Side-chain substitutions in a minibinder against the ferric uptake regulation protein

The target is the bacterial ferric uptake regulation protein, with the sequence: MKRLTRQRTEILRVIDEAQRPLSPQEILEAGRAAIPSLSIATIYRNLRDLQQDGMIQAVALPGDSPRYESRHAHAHHHHHFQCSKCQRVFDIHGCPGSLEGMEVPEGFMVEHHEVTLYGVCAECTRKVSGA

The starting minibinder has the sequence: GYEVDIEVDKEGNVYIDVYDKDTDDEASAYLSADGKEIYIDLGDDDYVYIAREDNGEYMESTLPPEEYEEAIDAVVSIARRVKASLGLPFSFKR

Here is the predicted structure of the unmutated complex.
Amino acid sequence: MKRLTRQRTEILRVIDEAQRPLSPQEILEAGRAAIPSLSIATIYRNLRDLQQDGMIQAVALPGDSPRYESRHAHAHHHHHFQCSKCQRVFDIHGCPGSLEGMEVPEGFMVEHHEVTLYGVCAECTRKVSGA
Amino acid sequence: GYEVDIEVDKEGNVYIDVYDKDTDDEASAYLSADGKEIYIDLGDDDYVYIAREDNGEYMESTLPPEEYEEAIDAVVSIARRVKASLGLPFSFKR
Repeated sequence: MKRLTRQRTEILRVIDEAQRPLSPQEILEAGRAAIPSLSIATIYRNLRDLQQDGMIQAVALPGDSPRYESRHAHAHHHHHFQCSKCQRVFDIHGCPGSLEGMEVPEGFMVEHHEVTLYGVCAECTRKVSGA
Repeated sequence: GYEVDIEVDKEGNVYIDVYDKDTDDEASAYLSADGKEIYIDLGDDDYVYIAREDNGEYMESTLPPEEYEEAIDAVVSIARRVKASLGLPFSFKR
């Protein structure tokens, strides 16, 4: 049995509405717009509870901090994009298709794959161009 | 004075909230059970974050090294003492 609180509801709303994986800091900043007294300890408690309840999942990034996203919104195969300028992570919808261009060593069996793209997001591209 | 609220959950994660009764300032922190993740929020947009993954280490702070190292040492000291008082193992490498 889970206890729902105003803090939990707001944190989940922030994650659901973001439409991309968020860091704990991003969740804290967004949540403080509605609940100014939110603390980072409260964020981590709720992230733990929401993960245990299957509502969100962690996105591991090589050499970077974890991000959190709604598990319900990602029932389909999906991939990620990380901006090299602002470090925000975005969802890439759709499957990149076949791995036909990859040379898998003889005898290796591919069980699954993950694709993370790295580049410059639209917002950061505009800032450089419009400066 | 300070009011300090410390929780250690069943996995050994540590959650700290600090309230300064004289100024109404607040600080909070999280330290993961395995010591791989620490986040310290000092208020006024000042923070320290460290995450250690199998494939790298990430560090971010608004503070100069002298200040964020002091904050880390304080949080680690609190977590170590609380876990010792509860008979729980402690893990953190600098």

All structures and binding outcomes described here come from computation rather than experiment.

With alanine 51 changed to phenylalanine in strand 5, the binder is predicted to hold the target more tightly than the starting design does. Ala51 meets only Ser65 in a target loop, whereas the phenyl ring lies against Asp64, Ser65 and Pro66. The gain probably reflects fuller coverage of this loop, where proline offers a good surface for an aromatic ring. This variant becomes the incumbent, the best design so far, on which subsequent variants are built and against which they are judged.

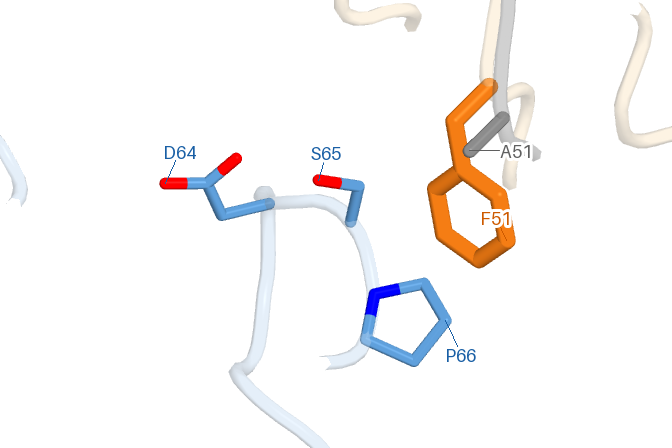
Alanine 51 to phenylalanine beside target Asp64, Ser65 and Pro66, with the old side chain gray, the new one orange and target residues blue. These views use one predicted model apiece and draw its polar contacts as dashes; a bond that most other predictions lack is treated as absent in the text.

The variant combining glutamate 7 to lysine in strand 1 with tyrosine 15 to isoleucine in strand 2 makes a far weaker predicted interaction and is discarded. In the incumbent, Glu7 forms salt bridges with target Arg45 and Arg48, while binder Tyr15 rests on target Tyr44 and Arg45 and hydrogen bonds to Arg48. The variant cannot be placed reliably on the target. Charge repulsion from the lysine and loss of the phenolic ring could each contribute.

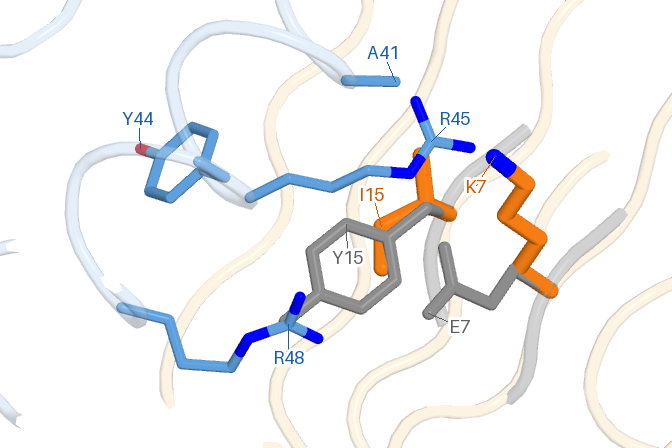
Glutamate 7 to lysine and tyrosine 15 to isoleucine, overlaid on the incumbent's pose beside target Ala41, Tyr44, Arg45 and Arg48.

When serine 28 in strand 3 is changed to arginine, predicted affinity falls sharply, and the serine is kept. Ser28 sits against target Ser39 and hydrogen bonds to the backbone of Ile40. No dependable binding geometry emerges with arginine, which is probably too long for a position so close to the target's main chain.

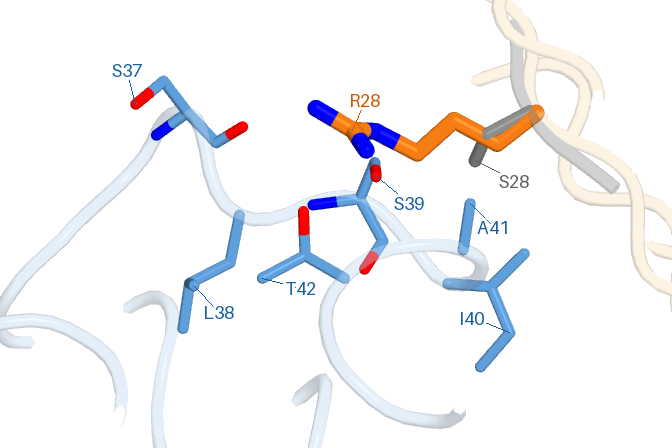
Serine 28 to arginine, overlaid on the incumbent's pose beside target residues Ser37 through Thr42.

Following substitution of alanine 29 to valine in strand 3, the complex shows essentially unchanged computed binding. Either residue only grazes target Ile40 and Ala41. Neighboring binder Ser28 gains hydrogen bonds to target Ser39 and the Ala41 backbone, but these bring no evident benefit, and valine is not carried forward.

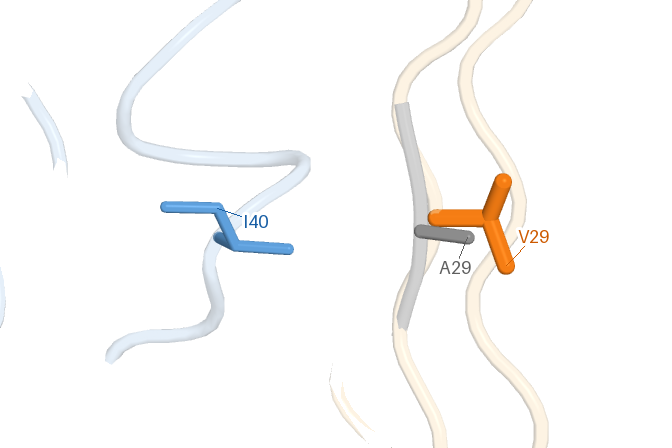
Alanine 29 to valine near target Ile40.

With glutamate 53 to leucine in strand 5 and tyrosine 58 to leucine in strand 6, the binder is expected to bind more strongly. Previously, Glu53 lies at the edge of contact with target Leu61, Gly63 and Asp64, and binder Tyr58 scarcely reaches Asp64. Now Leu53 settles against target Gly63 and Asp64, and binder Leu58 against Asp64. Closer packing and removal of a negative charge near the aspartate are both plausible causes, and neither substitution can be credited alone. Both enter the incumbent.

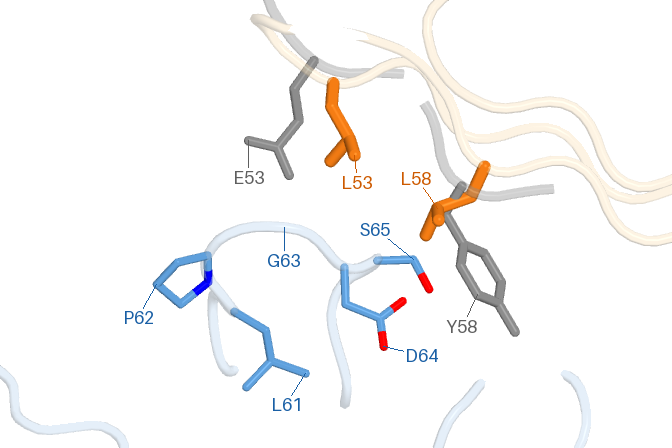
Glutamate 53 to leucine and tyrosine 58 to leucine beside target residues Leu61 through Ser65.

The modelled interaction of the glutamate 37 to methionine variant loses strength against the incumbent. From strand 4, Glu37 both leans on target Tyr44 and hydrogen bonds to it. Methionine preserves the packing and also reaches target Pro66, but gives up the hydrogen bond. The polar interaction appears to be worth more than the added nonpolar contact, and glutamate stays.

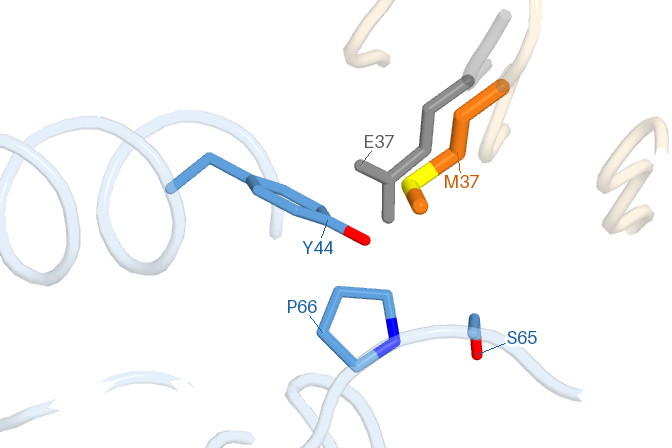
Glutamate 37 to methionine with target Tyr44, Ser65 and Pro66.

When leucine 53 is changed to glutamine, predicted affinity holds about level. Leucine packs against target Gly63 and Asp64, whereas glutamine only brushes these residues and Leu61. Close packing from position 53 therefore seems dispensable, at least when the replacement is uncharged. The incumbent retains leucine.

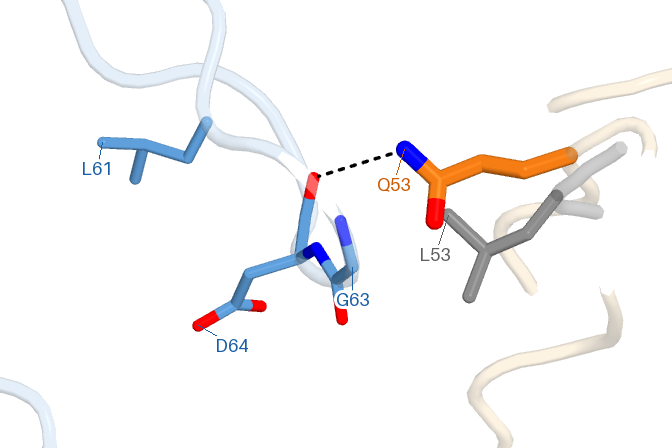
Leucine 53 to glutamine with target Leu61, Gly63 and Asp64.

Following substitution of glutamate 11 to lysine and leucine 58 to alanine, the complex shows much the same predicted binding. Glu11, in a binder loop, has only marginal contact with target Arg48 and Gln52, and lysine finds no lasting partner. Binder Ala58 merely skims target Asp64 and Ser65, and the packing of both Leu58 and Phe51 against that aspartate is lost. Covering Asp64 thus appears to matter little, although the substitutions could offset each other. Neither is adopted.

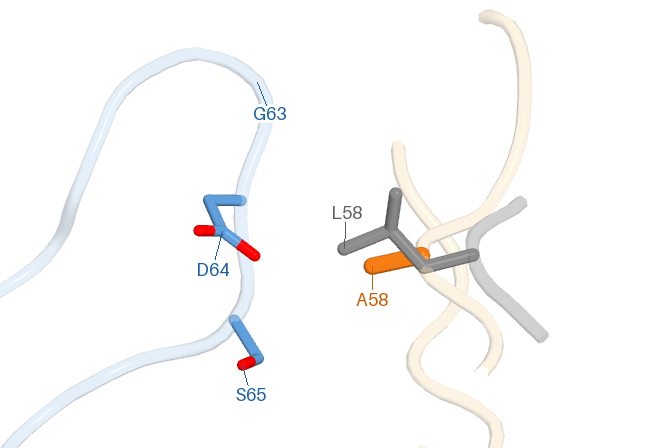
Leucine 58 to alanine with target Gly63, Asp64 and Ser65.

With glutamate 26 changed to aspartate in strand 3, the binder is expected to bind much as before. Glu26 only just reaches Ser37 in a target loop, and the shorter aspartate makes no persistent contact. The position appears peripheral, and the incumbent is unchanged.

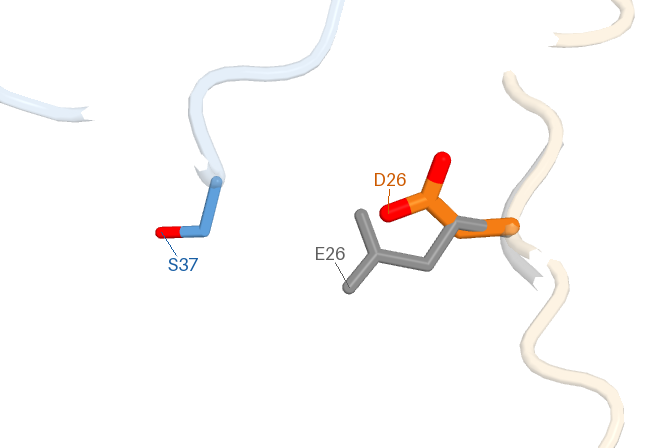
Glutamate 26 to aspartate near target Ser37.

The predicted interaction of the variant carrying glutamate 7 to isoleucine and tyrosine 30 to glutamine is much weaker than the incumbent's. Isoleucine cannot reproduce the salt bridges from Glu7 to target Arg45 and Arg48, and glutamine lacks the ring that Tyr30, in binder strand 3, sets against target Tyr44. No trustworthy bound arrangement is found. Either loss might be responsible, and the pair is dropped.

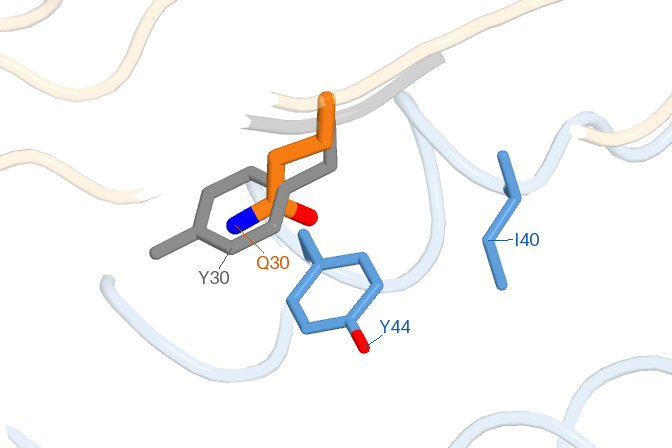
Tyrosine 30 to glutamine, overlaid on the incumbent's pose beside target Ile40 and Tyr44.

When tyrosine 30 to arginine and tyrosine 39 to isoleucine are introduced together, computed affinity drops steeply. In the incumbent, Tyr30 contacts target Tyr44, and Tyr39 in strand 4 covers target Gln25, Ile40 and Tyr44. The variant docks differently, with both new side chains against target Pro36 and Ser37. This suggests that one or both rings help seat the binder on the target's helical surface. Both tyrosines are retained.

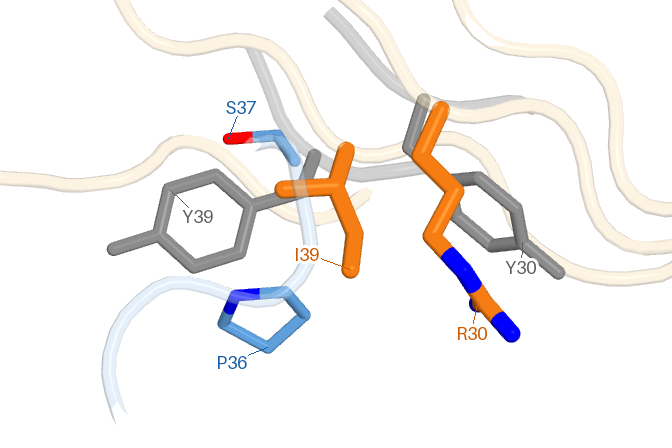
Tyrosine 30 to arginine and tyrosine 39 to isoleucine near target Pro36 and Ser37, with the incumbent superposed on the variant.

Following substitution of alanine 29 to arginine and tyrosine 30 to glutamate, the complex shows severely impaired predicted binding. The light contact of Ala29 with target Ile40 and Ala41, and the packing of binder Tyr30 against target Tyr44, give way to an uncertain placement of the whole binder. Loss of the ring is a likely cause, although arginine may also be too large where valine is tolerated. The variant is set aside.

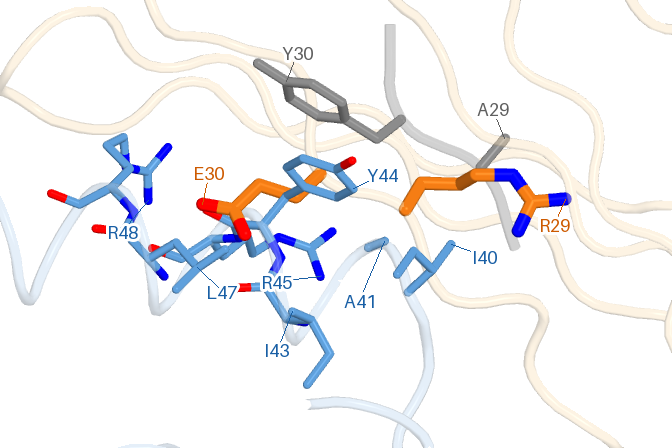
Alanine 29 to arginine and tyrosine 30 to glutamate, overlaid on the incumbent's pose beside target residues including Ile40, Ala41, Tyr44 and Arg45.

With aspartate 17 changed to asparagine in strand 2, the binder is predicted to bind far less tightly. Asp17 hydrogen bonds to target Ser39 and forms a salt bridge with Arg45, whereas the variant has no well-defined position on the target. Because asparagine is similar in size and can still form hydrogen bonds, the negative charge is probably the critical feature. Aspartate remains.

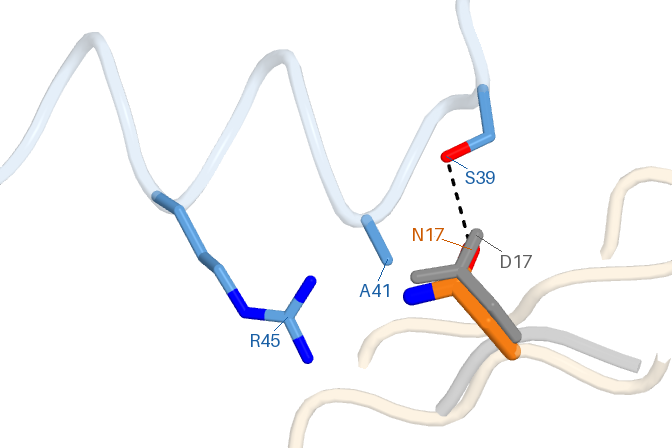
Aspartate 17 to asparagine with target Ser39, Ala41 and Arg45.

The computed interaction of the tyrosine 15 to glycine variant loses strength relative to the incumbent. Tyr15 lies across target Ala41, Tyr44, Arg45 and Arg48 and hydrogen bonds to Arg48, while glycine retains only a faint contact with Ala41. Binder Asn13 comes to rest on Arg48, but Glu7 loses its salt bridge to that arginine, Asp9 its packing against it, and Asp17 its salt bridge to target Arg45. The ring may therefore also help position the arginines for their acidic partners. It is kept.

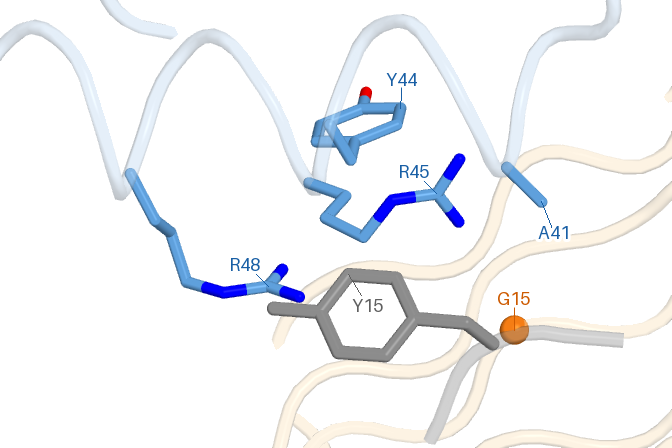
Tyrosine 15 to glycine with target Ala41, Tyr44, Arg45 and Arg48.

When isoleucine 16 in strand 2 is changed to methionine, modelled affinity stays about the same. Both residues make only glancing contact with target Ala41. Side chains alternate sides along a strand, so this one, between binder Tyr15 and Asp17, probably points away from the target. The substitution is not taken up.

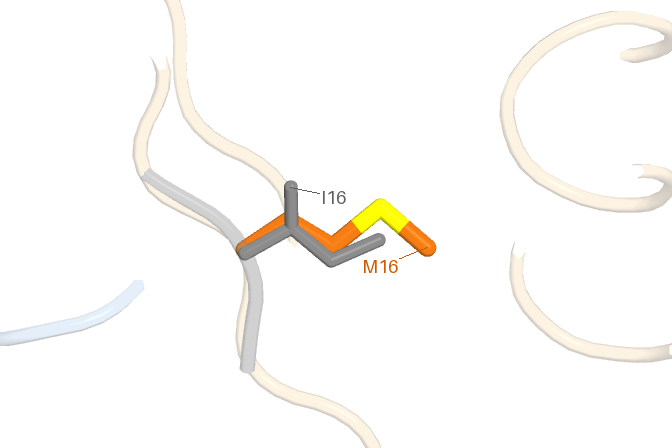
Isoleucine 16 to methionine, with no target residue near enough to be drawn.

Following reversion of phenylalanine 51 to alanine, the complex shows impaired predicted binding. Contact with target Asp64, Ser65 and Pro66 shrinks to a slight touch on Ser65, and binder Leu58 no longer rests against Asp64. The ring appears to remain useful even with leucines at binder positions 53 and 58, and it stays in the incumbent.

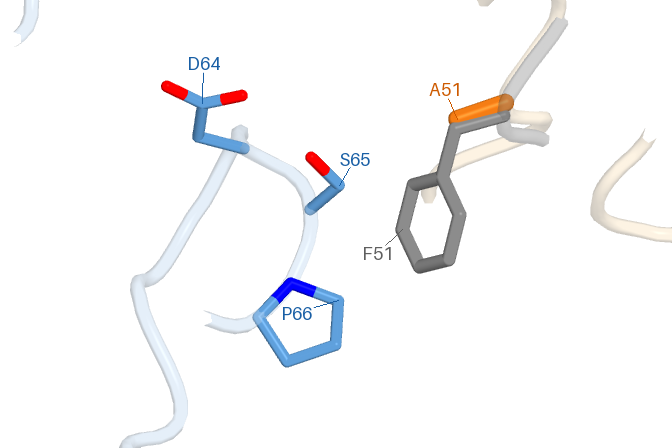
Phenylalanine 51 to alanine with target Asp64, Ser65 and Pro66.

With glutamate 37 to serine and leucine 53 to glutamate, the binder is expected to bind less strongly. Ser37 keeps neither the hydrogen bond nor the packing with target Tyr44, and binder Glu53 hardly reaches target Gly63, where leucine covers both Gly63 and Asp64. The lost hydrogen bond would fit the methionine result at position 37, but repulsion between the new glutamate and target Asp64 may also contribute. Neither substitution is retained.

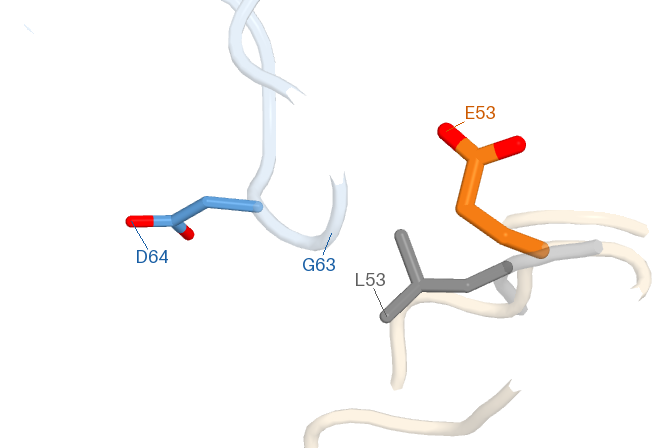
Leucine 53 to glutamate with target Gly63 and Asp64.

The predicted interaction of the variant with tyrosine 30 to arginine alone is far weaker than the incumbent's, and it is rejected. The binder again shifts, with Arg30 against target Pro36 and Ser37 instead of Tyr44. This substitution is thus enough to disrupt the modelled complex even with binder Tyr39 intact. Position 30 probably needs a ring against target Tyr44, consistent with the variants that place glutamine or glutamate there.

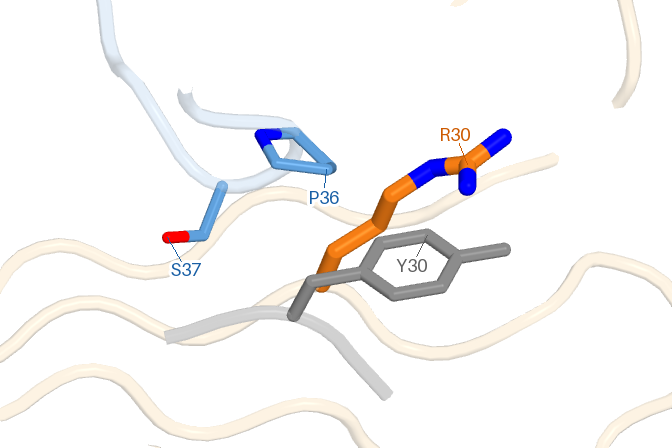
Tyrosine 30 to arginine near target Pro36 and Ser37, with the incumbent superposed on the variant.

The best design overall carries alanine 51 to phenylalanine, glutamate 53 to leucine and tyrosine 58 to leucine, and is predicted with a confident interface to bind far better than the starting design. Its sequence is: GYEVDIEVDKEGNVYIDVYDKDTDDEASAYLSADGKEIYIDLGDDDYVYIFRLDNGELMESTLPPEEYEEAIDAVVSIARRVKASLGLPFSFKR

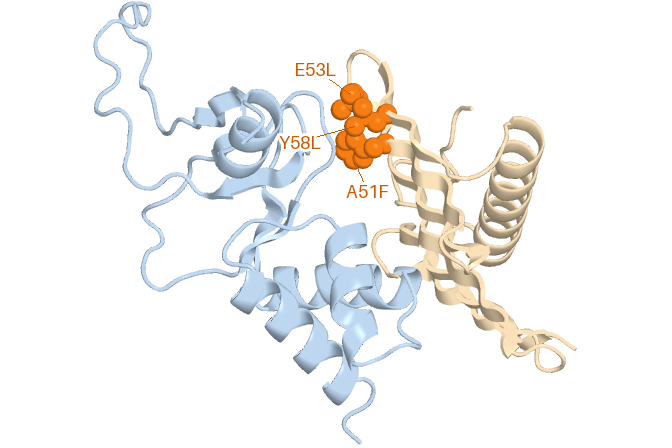
The whole final complex, with the target pale blue, the binder pale orange and side chains that differ from the start as orange spheres.

The predictions favor a binder that meets the target's helical surface from Ile40 to Arg48 with acidic and aromatic side chains. Binder Glu7, Asp9 and Asp17 pair with target Arg45 and Arg48, with the clearest case for a negative charge at position 17. Binder Tyr15, Tyr30 and Tyr39 gather around target Tyr44, and single substitutions support the first two. Position 37 appears to need a hydrogen-bonding side chain long enough to reach that tyrosine, and position 28 suits a small polar residue beside the target backbone. Binder Asp41, Tyr47 and Tyr49 contact target Arg32, Gln25 and Ser65, respectively, but like Asp9 they are untested.

At the target loop from Gly63 to Pro66, the predictions favor a large ring at binder position 51 and possibly an uncharged residue at 53, while positions 11, 16, 26 and 58 appear more permissive and 29 accepts valine. They argue against neutralizing Asp17, placing arginine at 28, removing the rings at 15, 30 or 51, and giving up the hydrogen bond from Glu37. Replacing Glu7 or Tyr39 also looks risky, although that evidence comes only from combined substitutions.